# Nanobody mutants at an interface with arsenate reductase

Target, arsenate reductase from Pseudomonadota: MDKMLTIYGIKNCNTMKKAMVWLDQHNVAYDFHDYKKLNISEETLREWAGQVDWTVLLNKAGTTFRRLPQEDKEELTQEKAISLMEQHPSLIKRPVVAQGGKILSIGFKEEEYKKLF

Starting nanobody, numbered sequentially along its chain: EVQLVESGGGLVQPGGSLRLSCAASGFPVEFRMMSWVRQAPGKGLEWIGRIAPMGYTKYNPSLESLVTISRDNSKNTLYLQMNSLRAEDTATYYCARPASGGGRLDRPYGLDVWGQGTTVTVSS

Folding the sequences together gives this model.
């Protein structure tokens, strides 16, 4: 039984483009979940945080995180991070590739994709 | 309910052009790979091409100069523009959605949602 392969992220992102072009060139069909258009539920984020440490999911490198109120950035917990990511999808790392709800990869590395697909 | 409905088929003269439409419901077409496939009378399925969520297209090399796939995300509609049509292009044309999970994208296999098709007849 085939489970849905989904790539999550933001459409206008160079890393997303690289990942999706790679998948197309290697004849891998996927569903694209655009965080900004479809949002993402806390339930999904909790399911992901049960598979990887939530700190792996949180994108601290961009301006969205830097512009958060200081109290939101201090003493982060899993629940606080999930709430922030649900409210601000730019805080979620991209791409996330999952199949049947199981995370296969976070970020894009060609060598990793070659082993997975 | 996920559904694909093709339209725009009909009778066209040799050398003519035709644009087929595929209206999708139940999912945004911009989030999935989408394919066009055709079947000439008495023949098997032939893959025409596909469009990826980022908008990149790939075509069957034998048809590449004759066809263009495009998409209007605001109308959730996929298009197939066909030019310089010949009698051999007479077929039922389908839009279809590849199943995610790694099927062959350059073949008429592994398509989880199909339209009912629209018939194009190229004749004098």

Nothing here is measured: all structures and effects on binding are computed predictions.

## The CDR loops and the target's strands

Under the p.Phe31Asn + p.Pro53His + p.Ala99Lys mutations, interaction with the target is predicted to be disfavoured relative to the starting design, which remains the reference (the best design so far, on which each mutant is built). Before mutation, binder Phe31 shares a backbone hydrogen bond with target Phe32 and rests against target Phe32, Asp34, Lys37 and Leu38. Binder Pro53 meets target Tyr30 and Phe32, while binder Ala99 only grazes target Ala29. The mutant cannot be placed reliably, so its contacts cannot show which mutation is responsible.

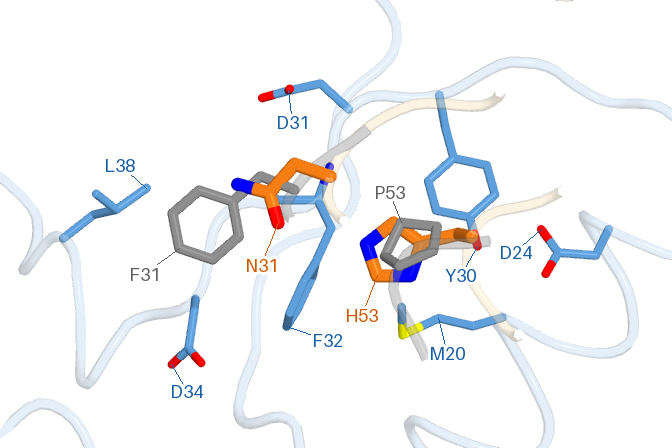
Close-up of p.Phe31Asn + p.Pro53His, with old side chains in gray, new ones in orange and target residues, including Tyr30, Phe32, Asp34 and Leu38, in blue. Only one of the repeated predictions is pictured each time, with dashes for its possible hydrogen bonds; the text goes by what most predictions agree on, which may be fewer bonds.

If p.Arg50Thr + p.Ser100Met + p.Asp106Tyr is made, predicted binding is poorer. In the reference, binder Arg50 forms a salt bridge with target Asp24 and bonds to its backbone, binder Ser100 sits against target Met4, Leu5 and Tyr30, and binder Asp106 skims target Asn27. No dependable binding geometry emerges for the mutant. Threonine cannot supply the salt bridge and methionine may crowd the serine's site, but neither effect is isolated.

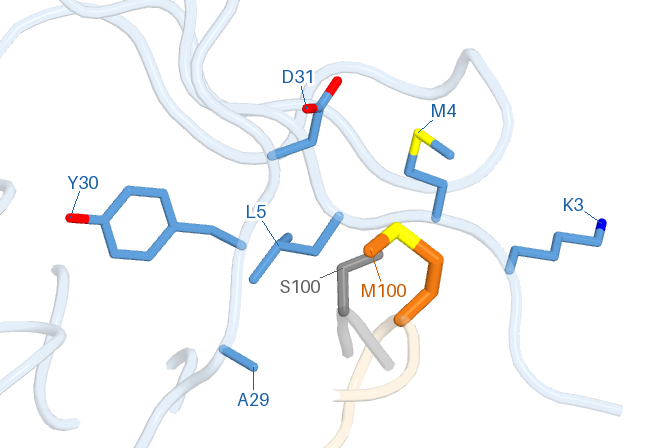
The p.Ser100Met mutation, laid onto the reference pose, beside target Met4, Leu5 and Tyr30.

Where p.Ser100Ala + p.Gly101Thr is made, the binder's computed affinity climbs sharply, and this mutant becomes the reference. In CDR3, Ala100 lies against target Met4, Tyr30 and Asp31 and bonds through its own backbone to that of target Leu5. Binder position 101 gives up its backbone bond with target Ala29, instead touching target Asp2 and bonding through its backbone to target Gln99. Binder Gly102 and Gly103 take over the pairing with target Ala29. The loop appears to settle into a better hydrogen-bonding register, although the credit cannot be divided between the mutations.

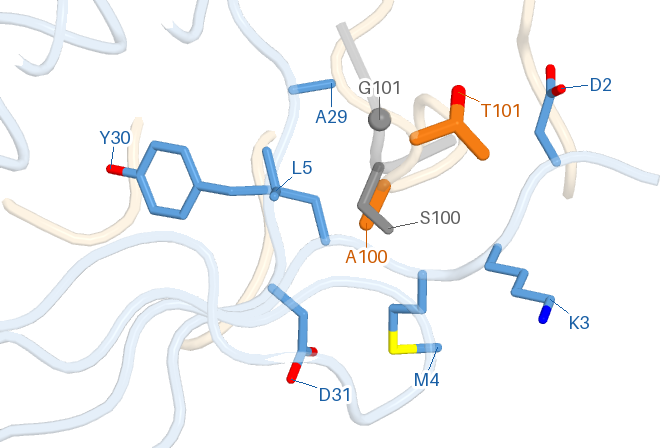
The p.Ser100Ala + p.Gly101Thr mutations among target Asp2, Met4, Leu5, Ala29, Tyr30 and Asp31.

## The target helix around Asp24 and the adjoining surface

Once p.Tyr56Ile is introduced, binding is expected to increase relative to the reference, and the mutation is carried forward. The CDR2 tyrosine leans on target Val21, whereas isoleucine contacts both Val21 and Asp24 on the target helix. Nearby, binder Met54 gains contact with target Val21 and a bond from its backbone to target Asp24, and binder Met33 replaces binder Leu105 against target Asn27. A compact, branched side chain plausibly lets CDR2 lie closer to the helix.

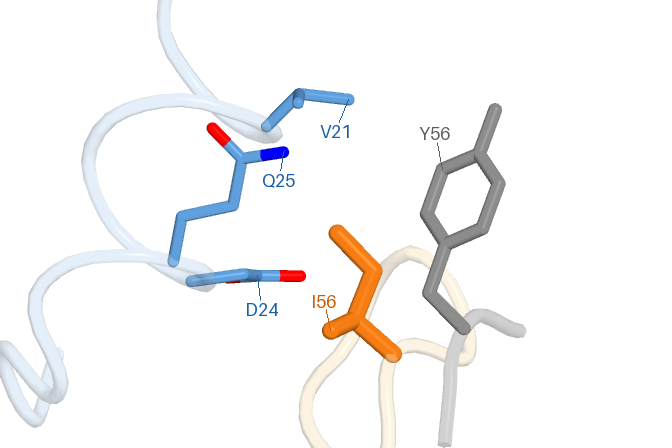
The p.Tyr56Ile mutation facing target Val21, Asp24 and Gln25.

Under p.Ala100Trp + p.Arg104Asn, interaction with the target is predicted to be strongly disfavoured. Binder Ala100 normally pairs with the backbone of target Leu5 beside target Tyr30 and Asp31, and binder Arg104 lies along target His26 and Asn27. The mutant's position on the target is uncertain. An indole may be too large where the two backbones approach so closely, but the lost arginine could also contribute.

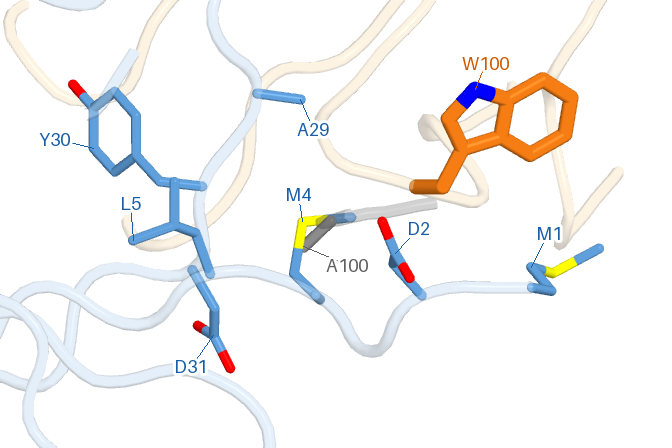
The p.Ala100Trp mutation with target Met4, Leu5, Tyr30 and Asp31.

If p.Phe31Asn + p.Pro53Phe is made, binding is expected to be much poorer. Binder Asn31 keeps the backbone pairing with target Phe32 and adds a hydrogen bond to that backbone, but no longer reaches target Asp34 or Leu38. Binder Phe53 extends beyond target Tyr30 to target Met20 and Phe32, and its backbone bonds to target Asp24. Elsewhere, binder Arg32 loses its salt bridge with target Asp31, and binder Arg104 leaves target Asn27. The new contacts may come at the expense of the wider fit.

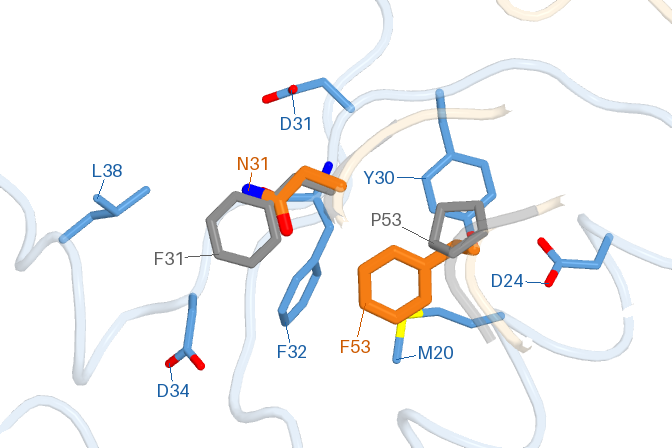
The p.Phe31Asn + p.Pro53Phe mutations near target Met20, Tyr30, Phe32, Asp34 and Leu38.

Where p.Arg50Lys + p.Leu105Phe is made, modelled affinity is essentially preserved, and the reference is retained. Binder Lys50 keeps the arginine's hydrogen bond to target Asn27 but not the one to the backbone of target Asp24. Binder position 105 exchanges contact with target Ala29 for a backbone pairing with target Asn27, to which binder Asp106 now also bonds. Binder Ile56 loses touch with target Val21. Gains on the target loop seem to offset losses on the helix.

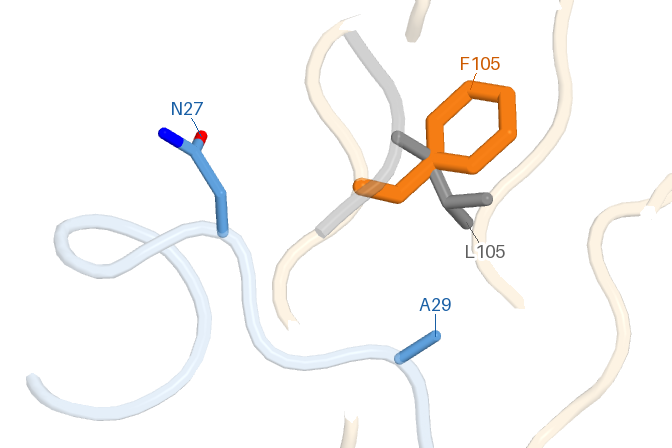
The p.Leu105Phe mutation beside target Asn27 and Ala29.

Once p.Met33Ile + p.Met54Arg is introduced, binding is expected to decrease relative to the reference. Binder position 33 moves from target Asn27 to target Ala29 and Tyr30. Binder Met54 spans target Lys11, Lys17, Met20, Val21 and Asp24, whereas arginine rests only on target Lys17 and Met20 and bonds to the backbone of target Lys11. The salt bridge from binder Arg32 also disappears, although binder Pro53 and Leu105 gain contacts. A positive charge may suit this lysine-flanked, partly nonpolar patch poorly, but its effect cannot be separated from that of the isoleucine.

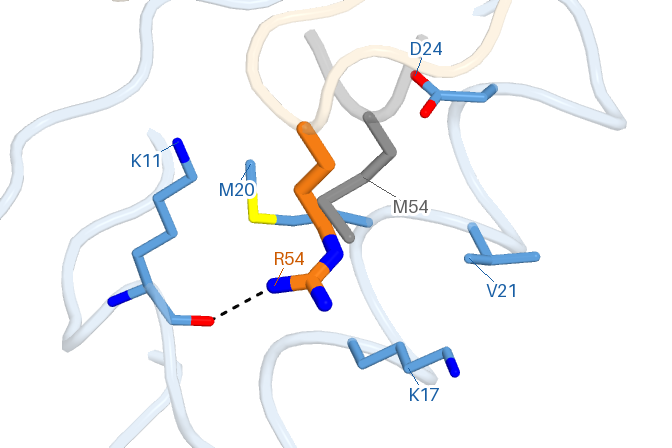
The p.Met54Arg mutation against target Lys11, Lys17, Met20, Val21 and Asp24.

Under p.Pro53Leu + p.Met54Tyr, the modelled interaction is heavily disfavoured. Binder Leu53 touches target Met20 and Phe32 in place of target Tyr30. Binder Tyr54 retains target Lys17 and Met20 but loses the rest of the methionine's footprint, including the bond to target Asp24. A rigid ring probably follows the helix surface less well than a flexible chain, and removing the proline may also alter the shape of CDR2.

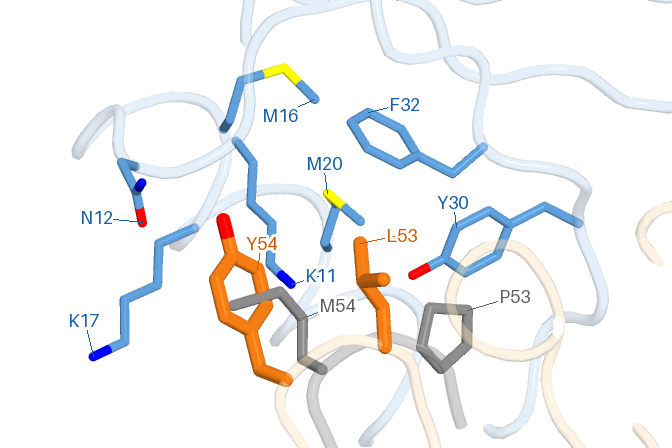
The p.Pro53Leu + p.Met54Tyr mutations with target Lys17, Met20, Tyr30 and Phe32.

If p.Pro53Phe is made alone, predicted binding is much poorer. Binder Pro53 sits on target Tyr30, and with phenylalanine in its place no trustworthy pose is obtained. This mutation could therefore account for the earlier result with p.Phe31Asn + p.Pro53Phe by itself. The likely explanation is that this site depends on proline's small size, its constrained backbone or both.

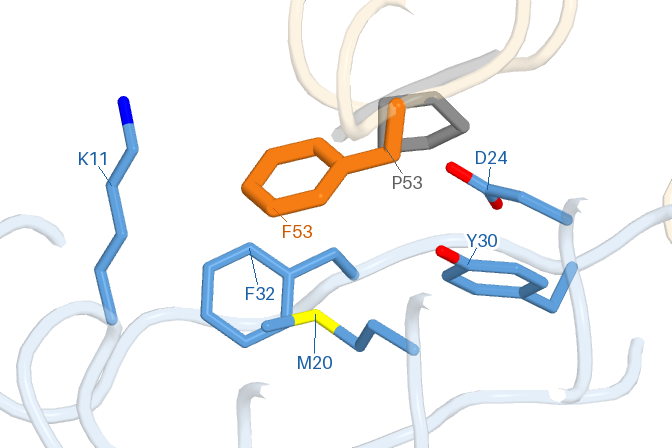
The p.Pro53Phe mutation near target Met20, Asp24, Tyr30 and Phe32.

## CDR3 and the target segment from His26 to Asp31

Where p.Arg32Asn + p.Ala99Phe is made, computed affinity falls steeply. Binder Arg32 forms a salt bridge with target Asp31, whereas the shorter, neutral asparagine hardly reaches target Tyr30 or Asp31. Binder Phe99 finds target Asp2. Binder Met33 slides from target Asn27 to target Ala29 and Tyr30, and binder Met54 loses its contact with target Val21 and its bond to target Asp24. The missing charge pair is a plausible cause, as is the added bulk in CDR3.

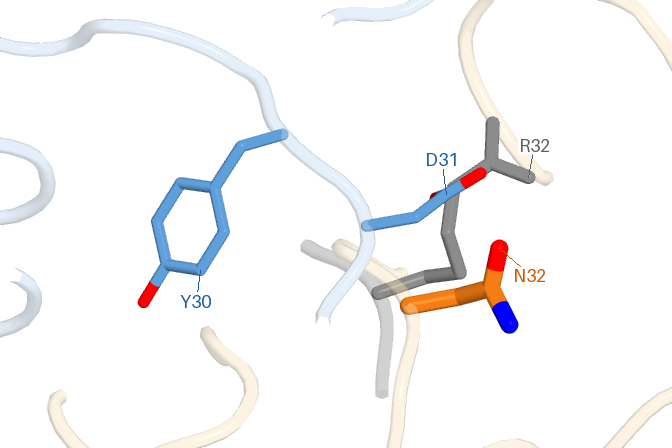
The p.Arg32Asn mutation opposite target Tyr30 and Asp31.

Once p.Ala99Val + p.Gly102Trp is introduced, binding is expected to drop far below that of the reference. Valine at binder position 99, like alanine, only brushes target Ala29. Binder Trp102 reaches target Val28, Gln99 and Phe117 but forfeits the glycine's backbone pairing with target Ala29. The binder also loses the Arg32 salt bridge and some packing by Met33 and Met54. Added nonpolar contact apparently fails to make up for these losses, although the valine's share is unknown.

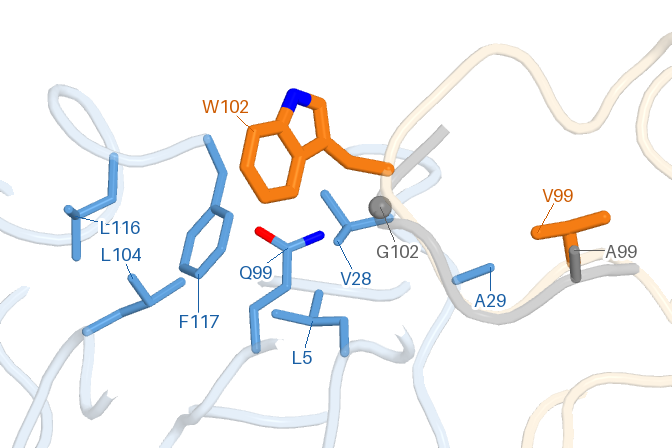
The p.Ala99Val + p.Gly102Trp mutations with target Val28, Ala29, Gln99 and Phe117.

Under p.Pro28Thr + p.Ala52Arg + p.Ala100Gly, interaction is predicted to be strongly disfavoured. Binder Thr28 makes only a glancing contact with target Leu38. Binder Arg52 stays against target Asp24, adding a salt bridge to it and a bond to the backbone of target Val28. Binder Gly100, however, loses the pairing with target Leu5 and lies loosely by the target's N-terminus. The whole binder shifts, separating its Glu30 from target Lys37 and its Arg50 from the backbone of target Asp24. Either the long arginine or the more flexible glycine could drive this movement.

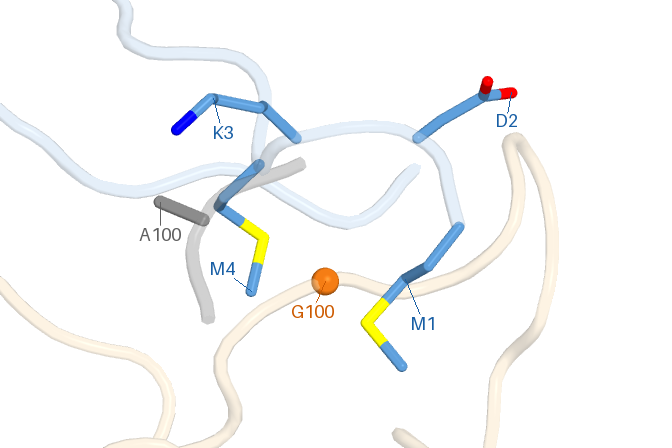
The p.Ala100Gly mutation beside target Met1, Asp2, Lys3 and Met4, with the reference binder laid onto the mutant's pose.

If p.Arg104His is made, binding is expected to be comparable, and the reference stands. Binder His104 remains against target Asn27 and replaces the arginine's packing on target His26 with a hydrogen bond to that residue's backbone. Binder Lys58 loses a bond to the backbone of target Gln25. The even exchange suggests that this CDR3 position does not specifically need arginine.

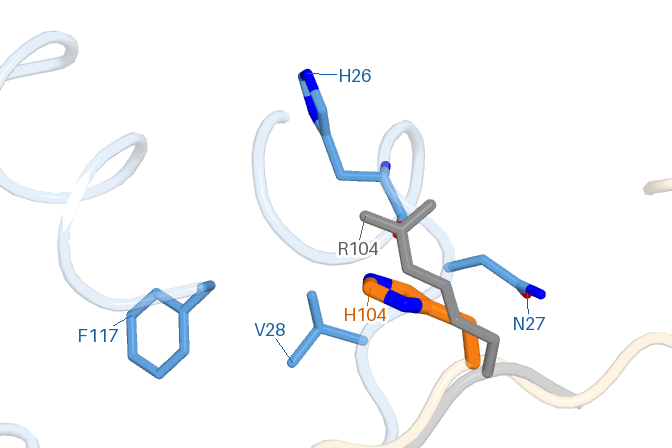
The p.Arg104His mutation alongside target His26, Asn27, Val28 and Phe117.

Where p.Arg32Leu + p.Thr101Trp is made, modelled affinity declines sharply. Binder Leu32 still touches target Asp31 but cannot pair with its charge. Binder Trp101 abandons the bond to target Gln99, settles against target Leu5, Val28 and Phe117, and pairs with the backbone of target Ala29. The binder is repositioned, with new contacts in CDR1, while its Ala52 leaves target Asp24 and its Met54 leaves target Val21. Accommodating the indole may pull CDR2 away from the helix, compounding the loss of the salt bridge.

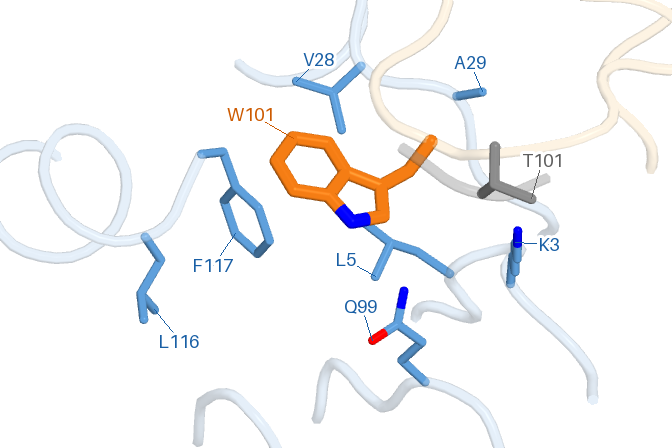
The p.Thr101Trp mutation among target Leu5, Val28, Ala29, Gln99 and Phe117.

## The target surface from Met20 to Phe32

Once p.Met54Glu + p.Gly102Leu is introduced, binding is expected to decrease greatly relative to the reference. Binder Met54 ordinarily covers the target helix around Met20 and Val21, and binder Gly102 pairs with the backbone of target Ala29. The mutant has no well-defined placement, so any explanation is tentative. A carboxylate would be costly to bury against nonpolar residues, and leucine may obstruct the close backbone approach that glycine permits.

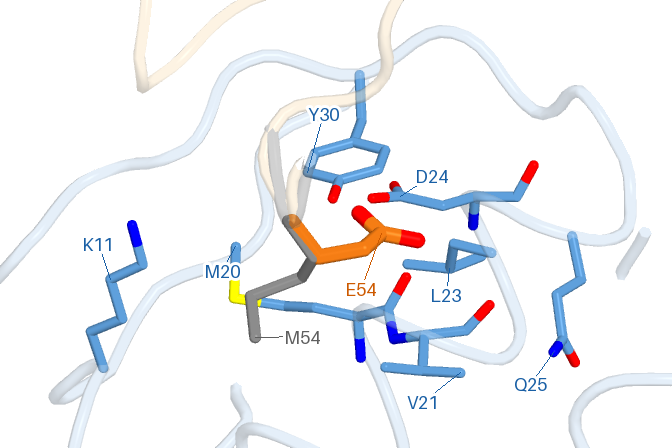
The p.Met54Glu mutation, laid onto the reference pose, near target Lys11, Met20, Val21 and Asp24.

Under p.Pro53Tyr, the computed interaction is strongly disfavoured. Where the binder's proline touches only target Tyr30, tyrosine also contacts target Met20, Asp24 and Phe32, with hydrogen bonds from its backbone to target Asp24 and from its side chain to the backbone of target Tyr30. These richer contacts do not explain the result. As with phenylalanine, the cost may lie in fitting a large ring or in losing proline's restraint on the loop.

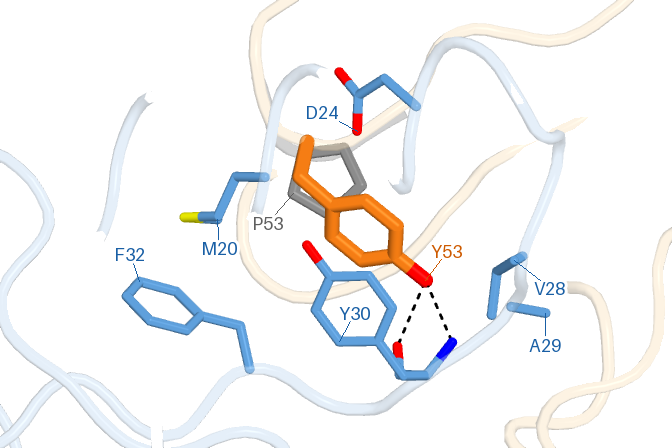
The p.Pro53Tyr mutation with target Met20, Asp24, Tyr30 and Phe32.

If p.Phe31Asn + p.Gly103Gln + p.Leu105Tyr is made, binding is predicted to be better, and this mutant becomes the reference. Binder Asn31 again trades contact with target Asp34 and Leu38 for an extra bond to the backbone of target Phe32. Binder Gln103 pairs with the backbone of target Ala29, which the glycine only skirts in the preceding reference. Binder position 105 leaves target Ala29 to pair with the backbone of target Asn27, and that target residue gains a bond from binder Lys58 while losing contact with binder Arg104. The added hydrogen bonds plausibly explain the gain, though no single mutation can be credited. Both earlier Asn31 mutants also lack binder Pro53, which may explain their different outcomes.

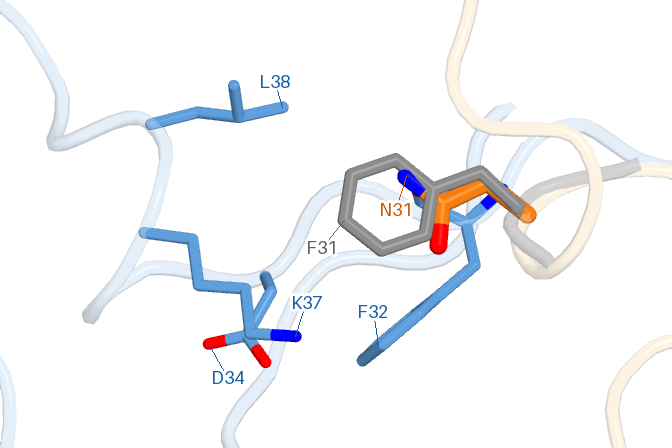
The p.Phe31Asn mutation beside target Phe32, Asp34, Lys37 and Leu38.

## The interface as a whole

The best design overall carries p.Phe31Asn + p.Tyr56Ile + p.Ser100Ala + p.Gly101Thr + p.Gly103Gln + p.Leu105Tyr. It is predicted to bind far better than the starting nanobody, and its interface is modelled with confidence.

Its sequence: EVQLVESGGGLVQPGGSLRLSCAASGFPVENRMMSWVRQAPGKGLEWIGRIAPMGITKYNPSLESLVTISRDNSKNTLYLQMNSLRAEDTATYYCARPAATGQRYDRPYGLDVWGQGTTVTVSS

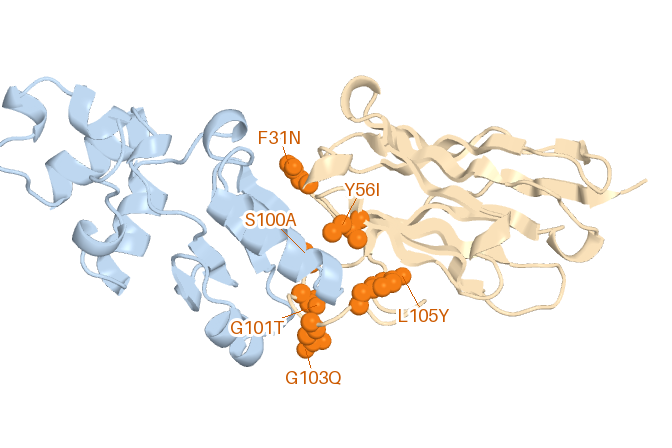
The whole final complex, with the target in pale blue, the binder in pale orange and the side chains that differ from the start as orange spheres.

The predictions favour a binder that pairs its backbone with the target's: binder position 31 with target Phe32, binder position 100 with target Leu5, binder positions 102 and 103 with target Ala29, and binder position 105 with target Asn27. In CDR3, they favour the compact run of Ala100, Thr101 and Gly102, followed by more permissive positions that accept glutamine at 103, arginine or histidine at 104 and an aromatic ring at 105.

Toward the target helix and target Tyr30, the preferred CDR2 has a small Ala52, a constrained Pro53, a flexible, nonpolar Met54 and a branched Ile56, with Arg50 and Lys58 supplying hydrogen bonds. In CDR1, the favoured design matches the target's charges, setting binder Glu30 against target Lys11 and Lys37, and binder Arg32 against target Asp31.

The clearest change to avoid is an aromatic residue in place of binder Pro53. On the less direct evidence of combined mutations, the predictions also disfavour neutralising binder Arg32, making binder position 54 charged or aromatic, and placing bulky side chains at binder positions 99 to 102. Extra contact from a large side chain is not expected to help if it displaces the surrounding backbone bonds and charge pairs.